Designing a minibinder against a limonene-1,2-epoxide hydrolase domain protein

The target is a limonene-1,2-epoxide hydrolase domain-containing protein from Rhodococcus oxybenzonivorans, possibly just one domain of it. The site spans helices, strands and loops, mixing nonpolar and charged side chains.

Target sequence: MHGYIDHIVPDRLTGRAGAIHNISRISTKDETMADVLKNVALDLFNSWRVSYDEALKGFDRTFAADNVWVNEPLMTTHGPEGAKEIWRLCKEMQGLETLHVDIHHIWENGRFVIIERVDKVYRADGTLVHGFPLVGVMRFNDDDKIEHWTEYFDAGAVHDSGLTLSSKDAKSS

Starting binder, 81 residues: SKIKLAIQLLQFHLYFMLGSDELVEQFKEIDVDAIEDSDDEEVILKAAKKMFRKSTDRDEALADGKGIVKLLKKIAKKKKK

A model of the two together, with the target as the first chain:
Amino acid sequence: MHGYIDHIVPDRLTGRAGAIHNISRISTKDETMADVLKNVALDLFNSWRVSYDEALKGFDRTFAADNVWVNEPLMTTHGPEGAKEIWRLCKEMQGLETLHVDIHHIWENGRFVIIERVDKVYRADGTLVHGFPLVGVMRFNDDDKIEHWTEYFDAGAVHDSGLTLSSKDAKSS
Amino acid sequence: SKIKLAIQLLQFHLYFMLGSDELVEQFKEIDVDAIEDSDDEEVILKAAKKMFRKSTDRDEALADGKGIVKLLKKIAKKKKK
């Protein structure tokens, strides 16, 4: 790790010249914070993991009022209220209490966050209902709220994940 | 409407969770817009709850999924009970 002393940047280094020696380019997360939008997305995912009620607060906290959340071709919701209605319906139909996001990769670039992940739905008693892999692209507005979010699914990836229902003679394609 | 959203969510789960090419094609045939504020909301939600209470046995879930597709198609023809 030590490798390059010349890119080490304690706070003391910045005292003179923001010449901070380009900590930002290698900048890991440890000394400066650059991941504001990524952390907003993680805050939402954390709220889903805690409880149904916390997920509703998470939508209010992270979604722009004019949010558009696209799951083409099946559905699109508007604002935090549309997302909360999906949560209510999932609770009524599936018993959703929490949704655990297993993040495989997460990237922030400009006003966008891209997340490759697996979403896993759980009942209050801890029973896994199902899960599915997907990639989402979030766009943030100037107030750091999620204003547009497109979800992409691949049926082949869903079948290969082992997180869908299966049988012995299922068409493994 | 809230019932339209519920039907769309059900289509989403059956489309991606069951992974059957046959069911996928049958779902594409359902005119979700024809299923409006009907008295069948409770029936649809009950059928959905039954399907999601089953174990991970895919053959049983497929049978339930086929039944729900039939139910949605019948309701889309706007038959009143």
């Amino acid at each position: 790790m030590h490798g390059y002393i010349d890119h080490i940047v304690p706070d003391r280094l910045t005292g003179r010249a923001g010449a901070i020696h380009n900590i930002s380019r290698i900048s890991t997360k440890d000394e400066t914070m650059a991941d504001v939008l990524k952390n907003v997305a993680l805050d939402l995912f954390n709220s889903w993991r805690v409880s149904y009620d916390e997920a509703l607060k998470g939508f209010d906290r992270t979604f722009a009022a004019d949010n558009v959340w696209v799951n083409e071709p099946l559905m699109t919701t508007h604002g935090p209220e549309g997302a909360k209605e999906i949560w209510r319906l999932c609770k009524e139909m599936q018993g959703l209490e929490t949704l655990h996001v297993d993040i495989h990769h997460i990237w922030e670039n400009g006003r966008f966050v891209i997340i490759e992940r697996v979403d896993k739905v759980y009942r209050a008693d801890g029973t896994l209902v199902h899960g599915f892999p997907l990639v989402g692209v979030m766009r943030f507005n100037d107030d750091d709220k999620i204003e547009h979010w497109t979800e992409y699914f691949d049926a082949g990836a869903v079948h290969d994940s082992g997180l869908t229902l299966s049988s012995k003679d299922a068409k493994s394609s | 409407s809230k019932i339209k959203l519920a039907i769309q969510l059900l289509q989403f789960h059956l489309y991606f969770m069951l992974g059957s090419d046959e069911l996928v094609e049958q779902f594409k045939e359902i005119d979700v817009d024809a299923i409006e504020d009907s008295d069948d909301e409770e029936v649809i939600l009950k059928a959905a709850k039954k399907m999601f209470r089953k174990s991970t046995d895919r053959d049983e879930a497929l049978a339930d999924g086929k039944g729900i597709v039939k139910l949605l198609k019948k309701i889309a023809k706007k038959k009143k009970k």

All structures and effects are computed, not measured, with each outcome resting on how a structure prediction model scores the interface. Every mutation is in the binder. Each candidate is made from, and compared with, the best so far, called the working design. The starting binder has no reliably predicted pose.

1. What does glutamine in place of Arg53 do? No contacts can be assigned to this helix 3 arginine. Prediction: the candidate is inferior by the score and is dropped. Its pose is also uncertain, so contacts offer no explanation.

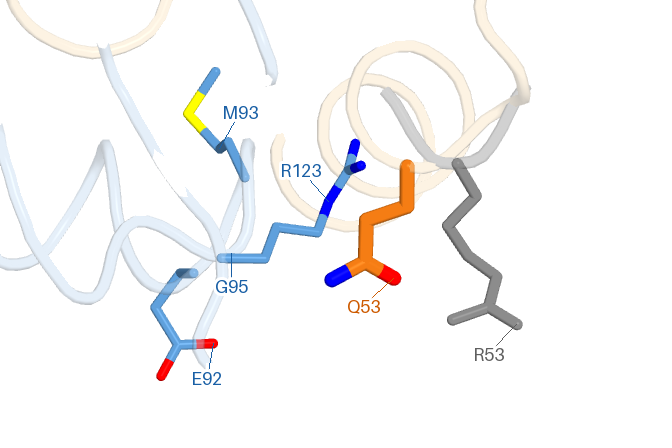
Glutamine in place of binder Arg53 near target Glu92, Met93 and Arg123, with the old side chain gray, the new one orange and target residues blue. These views use one predicted model apiece and draw its polar contacts as dashes; the text counts only contacts that most of the models share.

2. What about tyrosine in place of Leu10 and tryptophan in place of Phe16? Neither helix 1 residue has known contacts. Prediction: by the score, this pair is inferior and is discarded. The larger side chains leave the pose unresolved.

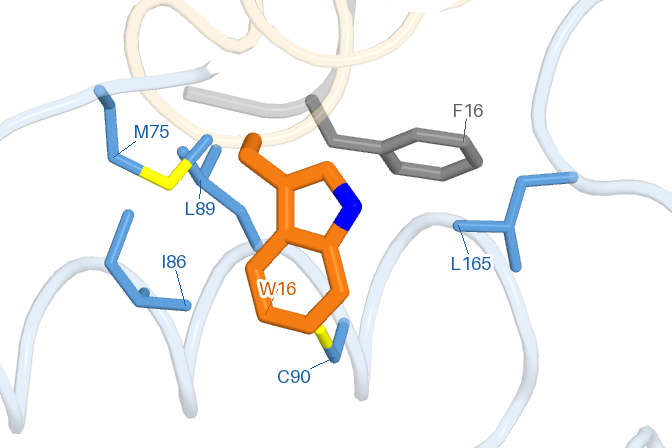
Tryptophan in place of Phe16 near target Met75, Ile86 and Leu89, with the old binder laid onto the new pose.

3. How does tyrosine in place of Phe52 fare? This helix 3 phenylalanine has no assignable partners. Prediction: superior by the score, it becomes the working design. A pose emerges, with Tyr52 against target Met93, Gln94 and Val129 and its backbone hydrogen-bonded to target Arg123. A ring with a polar tip plausibly suits this partly polar patch.

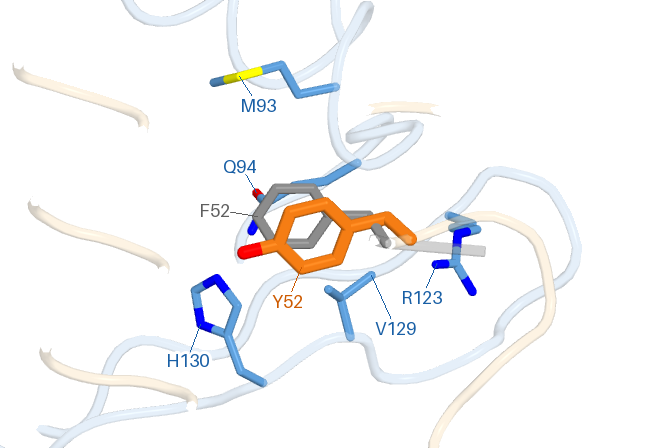
Tyrosine in place of Phe52, with target Met93, Gln94, Arg123 and Val129.

4. What follows from glutamate in place of Gln8? In helix 1, Gln8 rests on target Met75. Prediction: the score is essentially unchanged, and the working design stays. The similarly sized glutamate keeps that contact, while binder Tyr15 gains one with target Leu74.

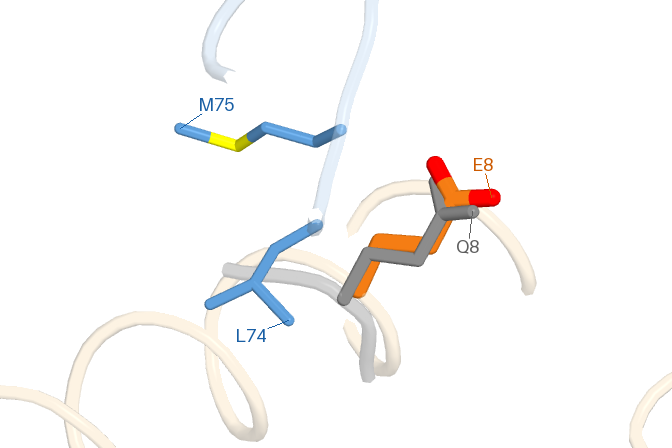
Glutamate in place of Gln8, with target Leu74 and Met75.

5. What happens with arginine in place of Tyr52? The tyrosine lies against target Met93, Gln94 and Val129. Prediction: the candidate is far inferior by the score, so tyrosine stays. The pose becomes unreliable, perhaps because a flexible, charged chain covers methionine less well than a ring does.

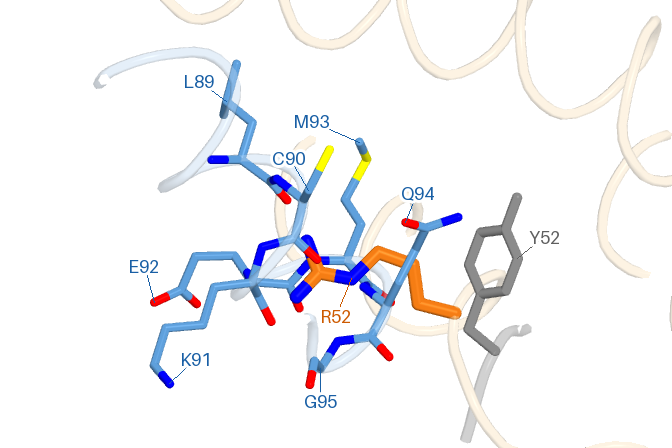
Arginine in place of Tyr52 near target Met93 and Gln94, laid onto the earlier pose.

6. What about lysine in place of Glu41 and glutamine in place of Leu45? In helix 3, Glu41 forms a salt bridge with target Arg88, near like-charged target Glu85, and Leu45 contacts target Met93. Prediction: far inferior by the score, the pair is dropped. No dependable pose remains. Charge reversal, lost nonpolar packing or both could be responsible.

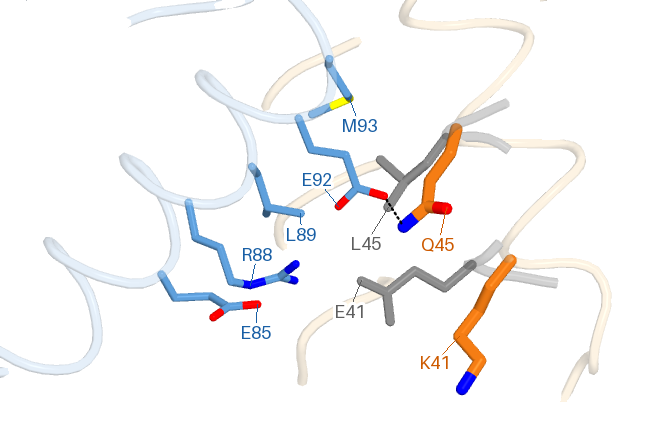
Lysine in place of Glu41 and glutamine in place of Leu45, with target Glu85, Arg88 and Met93.

7. How do methionine in place of Ala6 and glutamine in place of Arg53 fare? Ala6, in helix 1, touches target Leu89, while Arg53 grazes target Arg123. Prediction: the pair is superior by the score and is carried forward. In a shifted pose, Met6 reaches target Leu89 and Met93. Gln53 meets target Met93 and Gln94 and hydrogen-bonds to the backbone of target Glu92 and Met93. Either mutation may help; Gln53 was unfavorable alone, but in a binder without a settled pose.

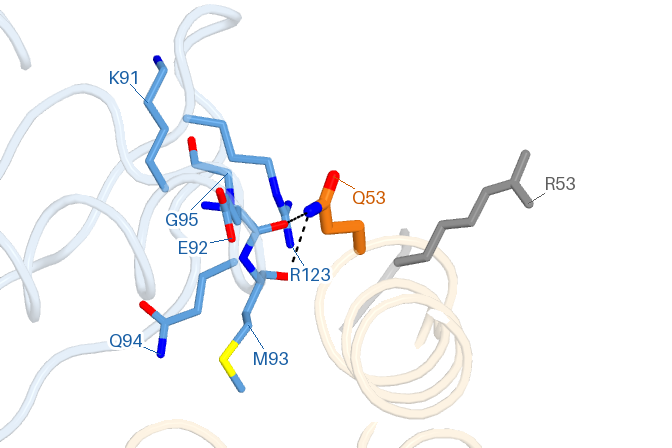
Glutamine in place of Arg53, with target Glu92, Met93, Gln94 and Arg123.

8. What comes of phenylalanine in place of Leu9, isoleucine in place of Phe12 and Tyr52, and glutamate in place of Gly19? In helix 1, Leu9 contacts target Met75, Leu89, Cys90 and Met93, and Phe12 contacts target Leu74, Phe132 and Phe153. Tyr52 sits on target Met93 and Gln94; loop residue Gly19 brushes target Thr164. Prediction: the score rates this far inferior, and it is discarded. The pose moves, Phe9 loses target Met75 and Leu89, and Ile12 keeps only target Leu74. Ile52 lacks the bond to target Arg123, and Glu19 merely grazes target His159. Poorer nonpolar fit is plausible, though no mutation is isolated.

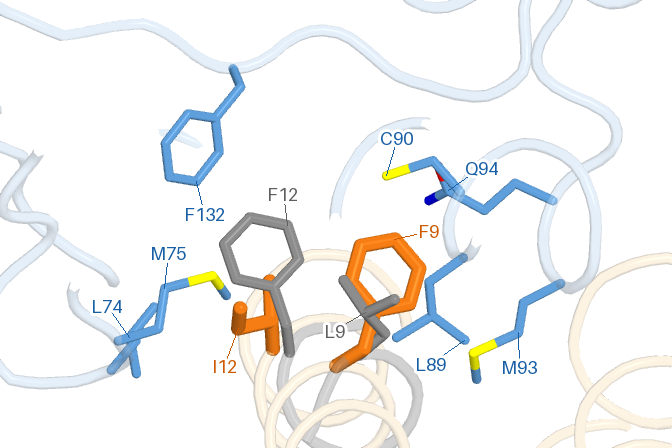
Phenylalanine in place of Leu9 and isoleucine in place of Phe12, with target Leu74, Met75, Met93 and Phe132.

9. What about isoleucine in place of Leu18 and phenylalanine in place of Tyr52? Leu18, in helix 1, has no steady target partner; Tyr52 meets target Met93, Gln94 and Arg123. Prediction: this is inferior by the score and is not kept. The pose shifts, yet both positions' contacts are unchanged and do not explain the decline.

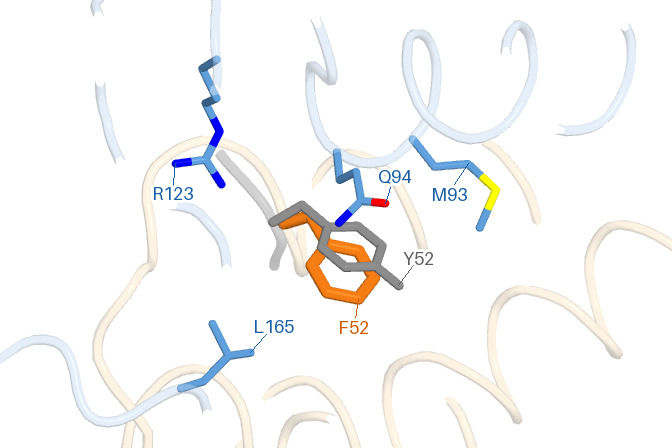
Phenylalanine in place of Tyr52, with target Met93, Gln94 and Arg123.

10. What happens with asparagine in place of Leu5, glutamine in place of Leu10, glutamate in place of Phe16 and tyrosine in place of Leu18? Along helix 1, Leu5 contacts target Glu85, Ile86 and Leu89, and Leu10 contacts target Met93. Phe16 meets target Leu74, Phe153, Leu163 and Leu165, while Leu18 has no lasting partner. Prediction: the candidate is dropped as far inferior by the score. Its pose is uncertain, probably because polar groups replace much of the helix's nonpolar face.

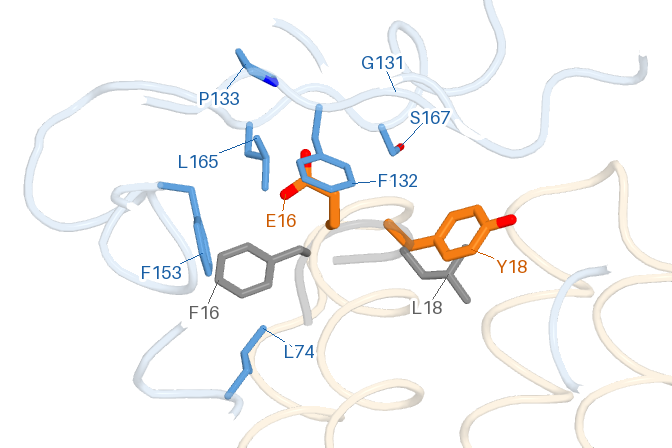
Glutamate in place of Phe16 and tyrosine in place of Leu18, with target Leu74, Phe132, Phe153 and Leu165.

11. How do glutamate in place of Gln8, methionine in place of Gln11 and Phe12, and lysine in place of Tyr15 fare? In helix 1, Gln8 touches target Met75 and hydrogen-bonds to target Leu74's backbone, while Gln11 has no steady partner. Phe12 contacts target Leu74, Phe132 and Phe153, and Tyr15 contacts target Leu165. Prediction: far superior by the score, this becomes the working design. The pose shifts, and all four new residues touch target Leu74. Glu8 hydrogen-bonds to target Thr76's backbone, Met12 also reaches target Asn71, Glu72, Met75 and Phe153, and Lys15 meets target Pro73. Flexible chains may mold better around this ridge, but the credit belongs to the set.

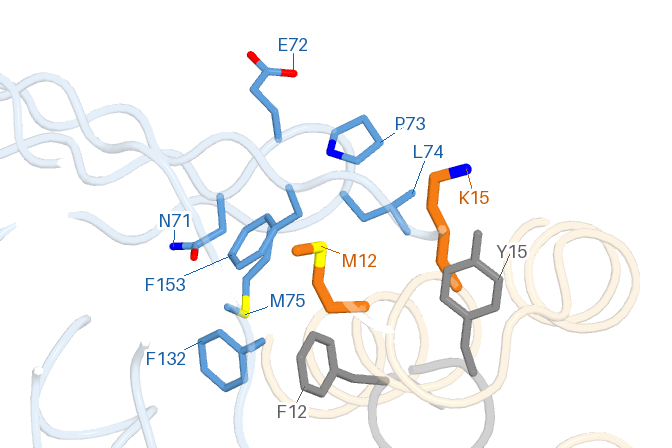
Methionine in place of Phe12 and lysine in place of Tyr15, with target Asn71, Pro73, Leu74, Met75 and Phe153.

12. What does tryptophan in place of Met11 do? The methionine rests on target Leu74. Prediction: by the score it is far inferior, so methionine stays. Trp11 touches target Pro73 and Leu74, but the pose moves and binder Glu8 loses target Leu74 and Thr76. The rigid ring may displace the helix.

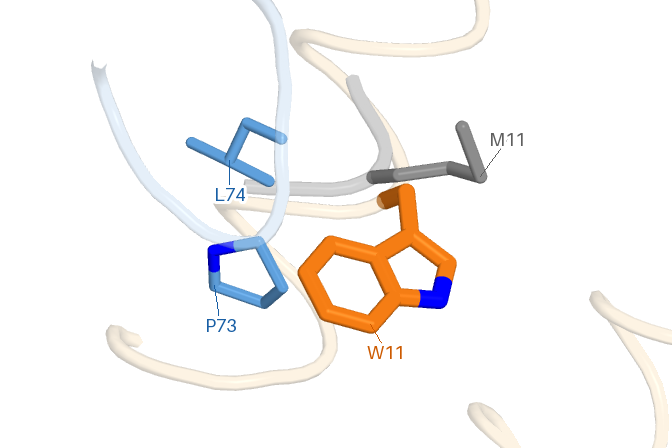
Tryptophan in place of Met11, with target Pro73 and Leu74.

13. What about asparagine in place of Asp59 and proline in place of Glu60? In helix 4, Asp59 skims target Ser167 and Lys168; Glu60 makes no steady contact. Prediction: the pair is far inferior by the score and is set aside. Neither new residue holds a target contact, and the altered pose loses binder Glu8's hydrogen bond. Proline may distort the helix, or the lost negative charges may matter.

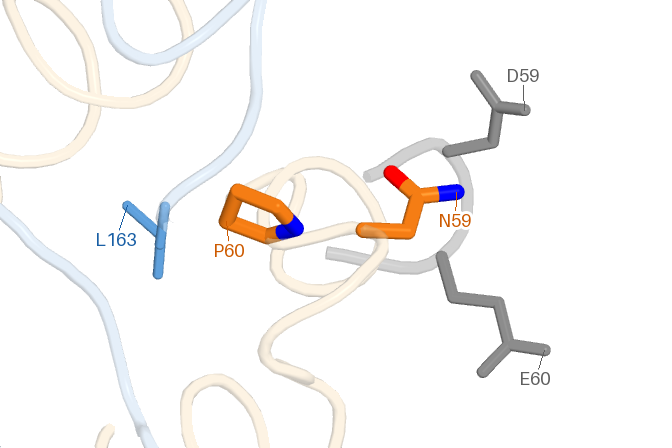
Asparagine in place of Asp59 and proline in place of Glu60 near target Leu163, with the old binder laid onto the new pose.

14. What follows from asparagine in place of Lys15, tryptophan in place of Phe16, and aspartate in place of Tyr52 and Glu60? Lys15 contacts target Pro73 and Leu74, and Phe16 contacts target Pro73, Phe153, Asp154 and Ala155. Tyr52 meets target Met93, Gln94 and His130; Glu60 has no steady partner. Prediction: far inferior by the score, this is discarded. No reliable pose survives. Losing tyrosine's ring would fit candidate 5, but the other mutations may contribute.

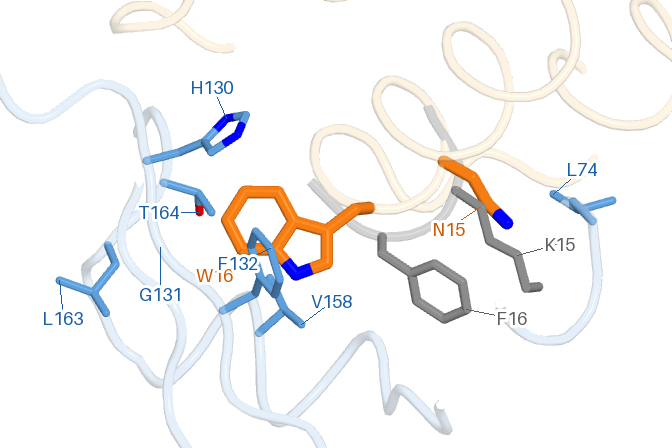
Asparagine in place of Lys15 and tryptophan in place of Phe16 near target Leu74 and Phe132, laid onto the earlier pose.

15. How do tryptophan in place of Glu41 and isoleucine in place of Ala61 fare? Glu41 pairs with target Arg88, and Ala61, in helix 4, grazes target Leu165. Prediction: the score ranks this far inferior, and the working design stands. Trp41 trades the salt bridge for contact with target Leu89, while Ile61 finds no steady partner. The pose shifts and binder Met11 leaves target Leu74. The salt bridge may help position the binder, though this pair cannot establish that.

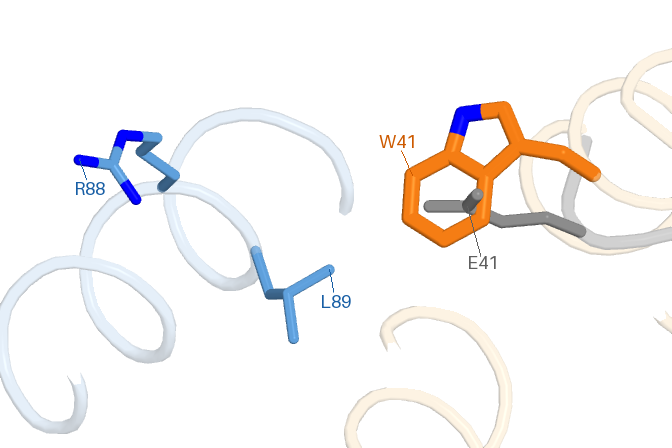
Tryptophan in place of Glu41, with target Arg88 and Leu89.

Candidate 11 is the best overall, far superior to the start by the score and with a confidently predicted interface. It retains the mutations of candidates 3 and 7.

Final sequence: SKIKLMIELLMMHLKFMLGSDELVEQFKEIDVDAIEDSDDEEVILKAAKKMYQKSTDRDEALADGKGIVKLLKKIAKKKKK

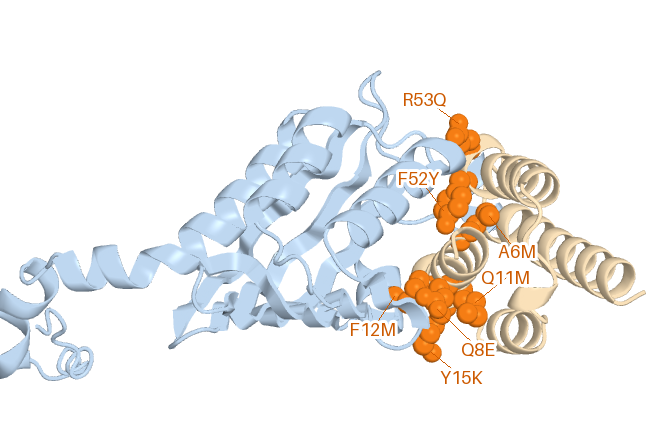
The final complex, with the target pale blue, the binder pale orange and side chains that differ from the start as orange spheres.

The predictions favor a binder that covers two nonpolar patches. Around target Pro73, Leu74, Met75 and Phe153, they favor flexible binder Met11, Met12 and Lys15, aromatic Phe16, and Glu8 bonding to the target backbone. Along the target helix bearing Ile86, Leu89 and Met93, they favor nonpolar binder Leu5, Met6, Leu9 and Leu45, with Tyr52's ring and Gln53's amide at its end. Binder Glu41 supplies an acid for target Arg88.

The clearest things to avoid, each tested alone, are tryptophan at binder position 11 and arginine at 52. Grouped mutations also caution against making helix 1's contact face polar, removing the acid at 41 or putting proline in helix 4.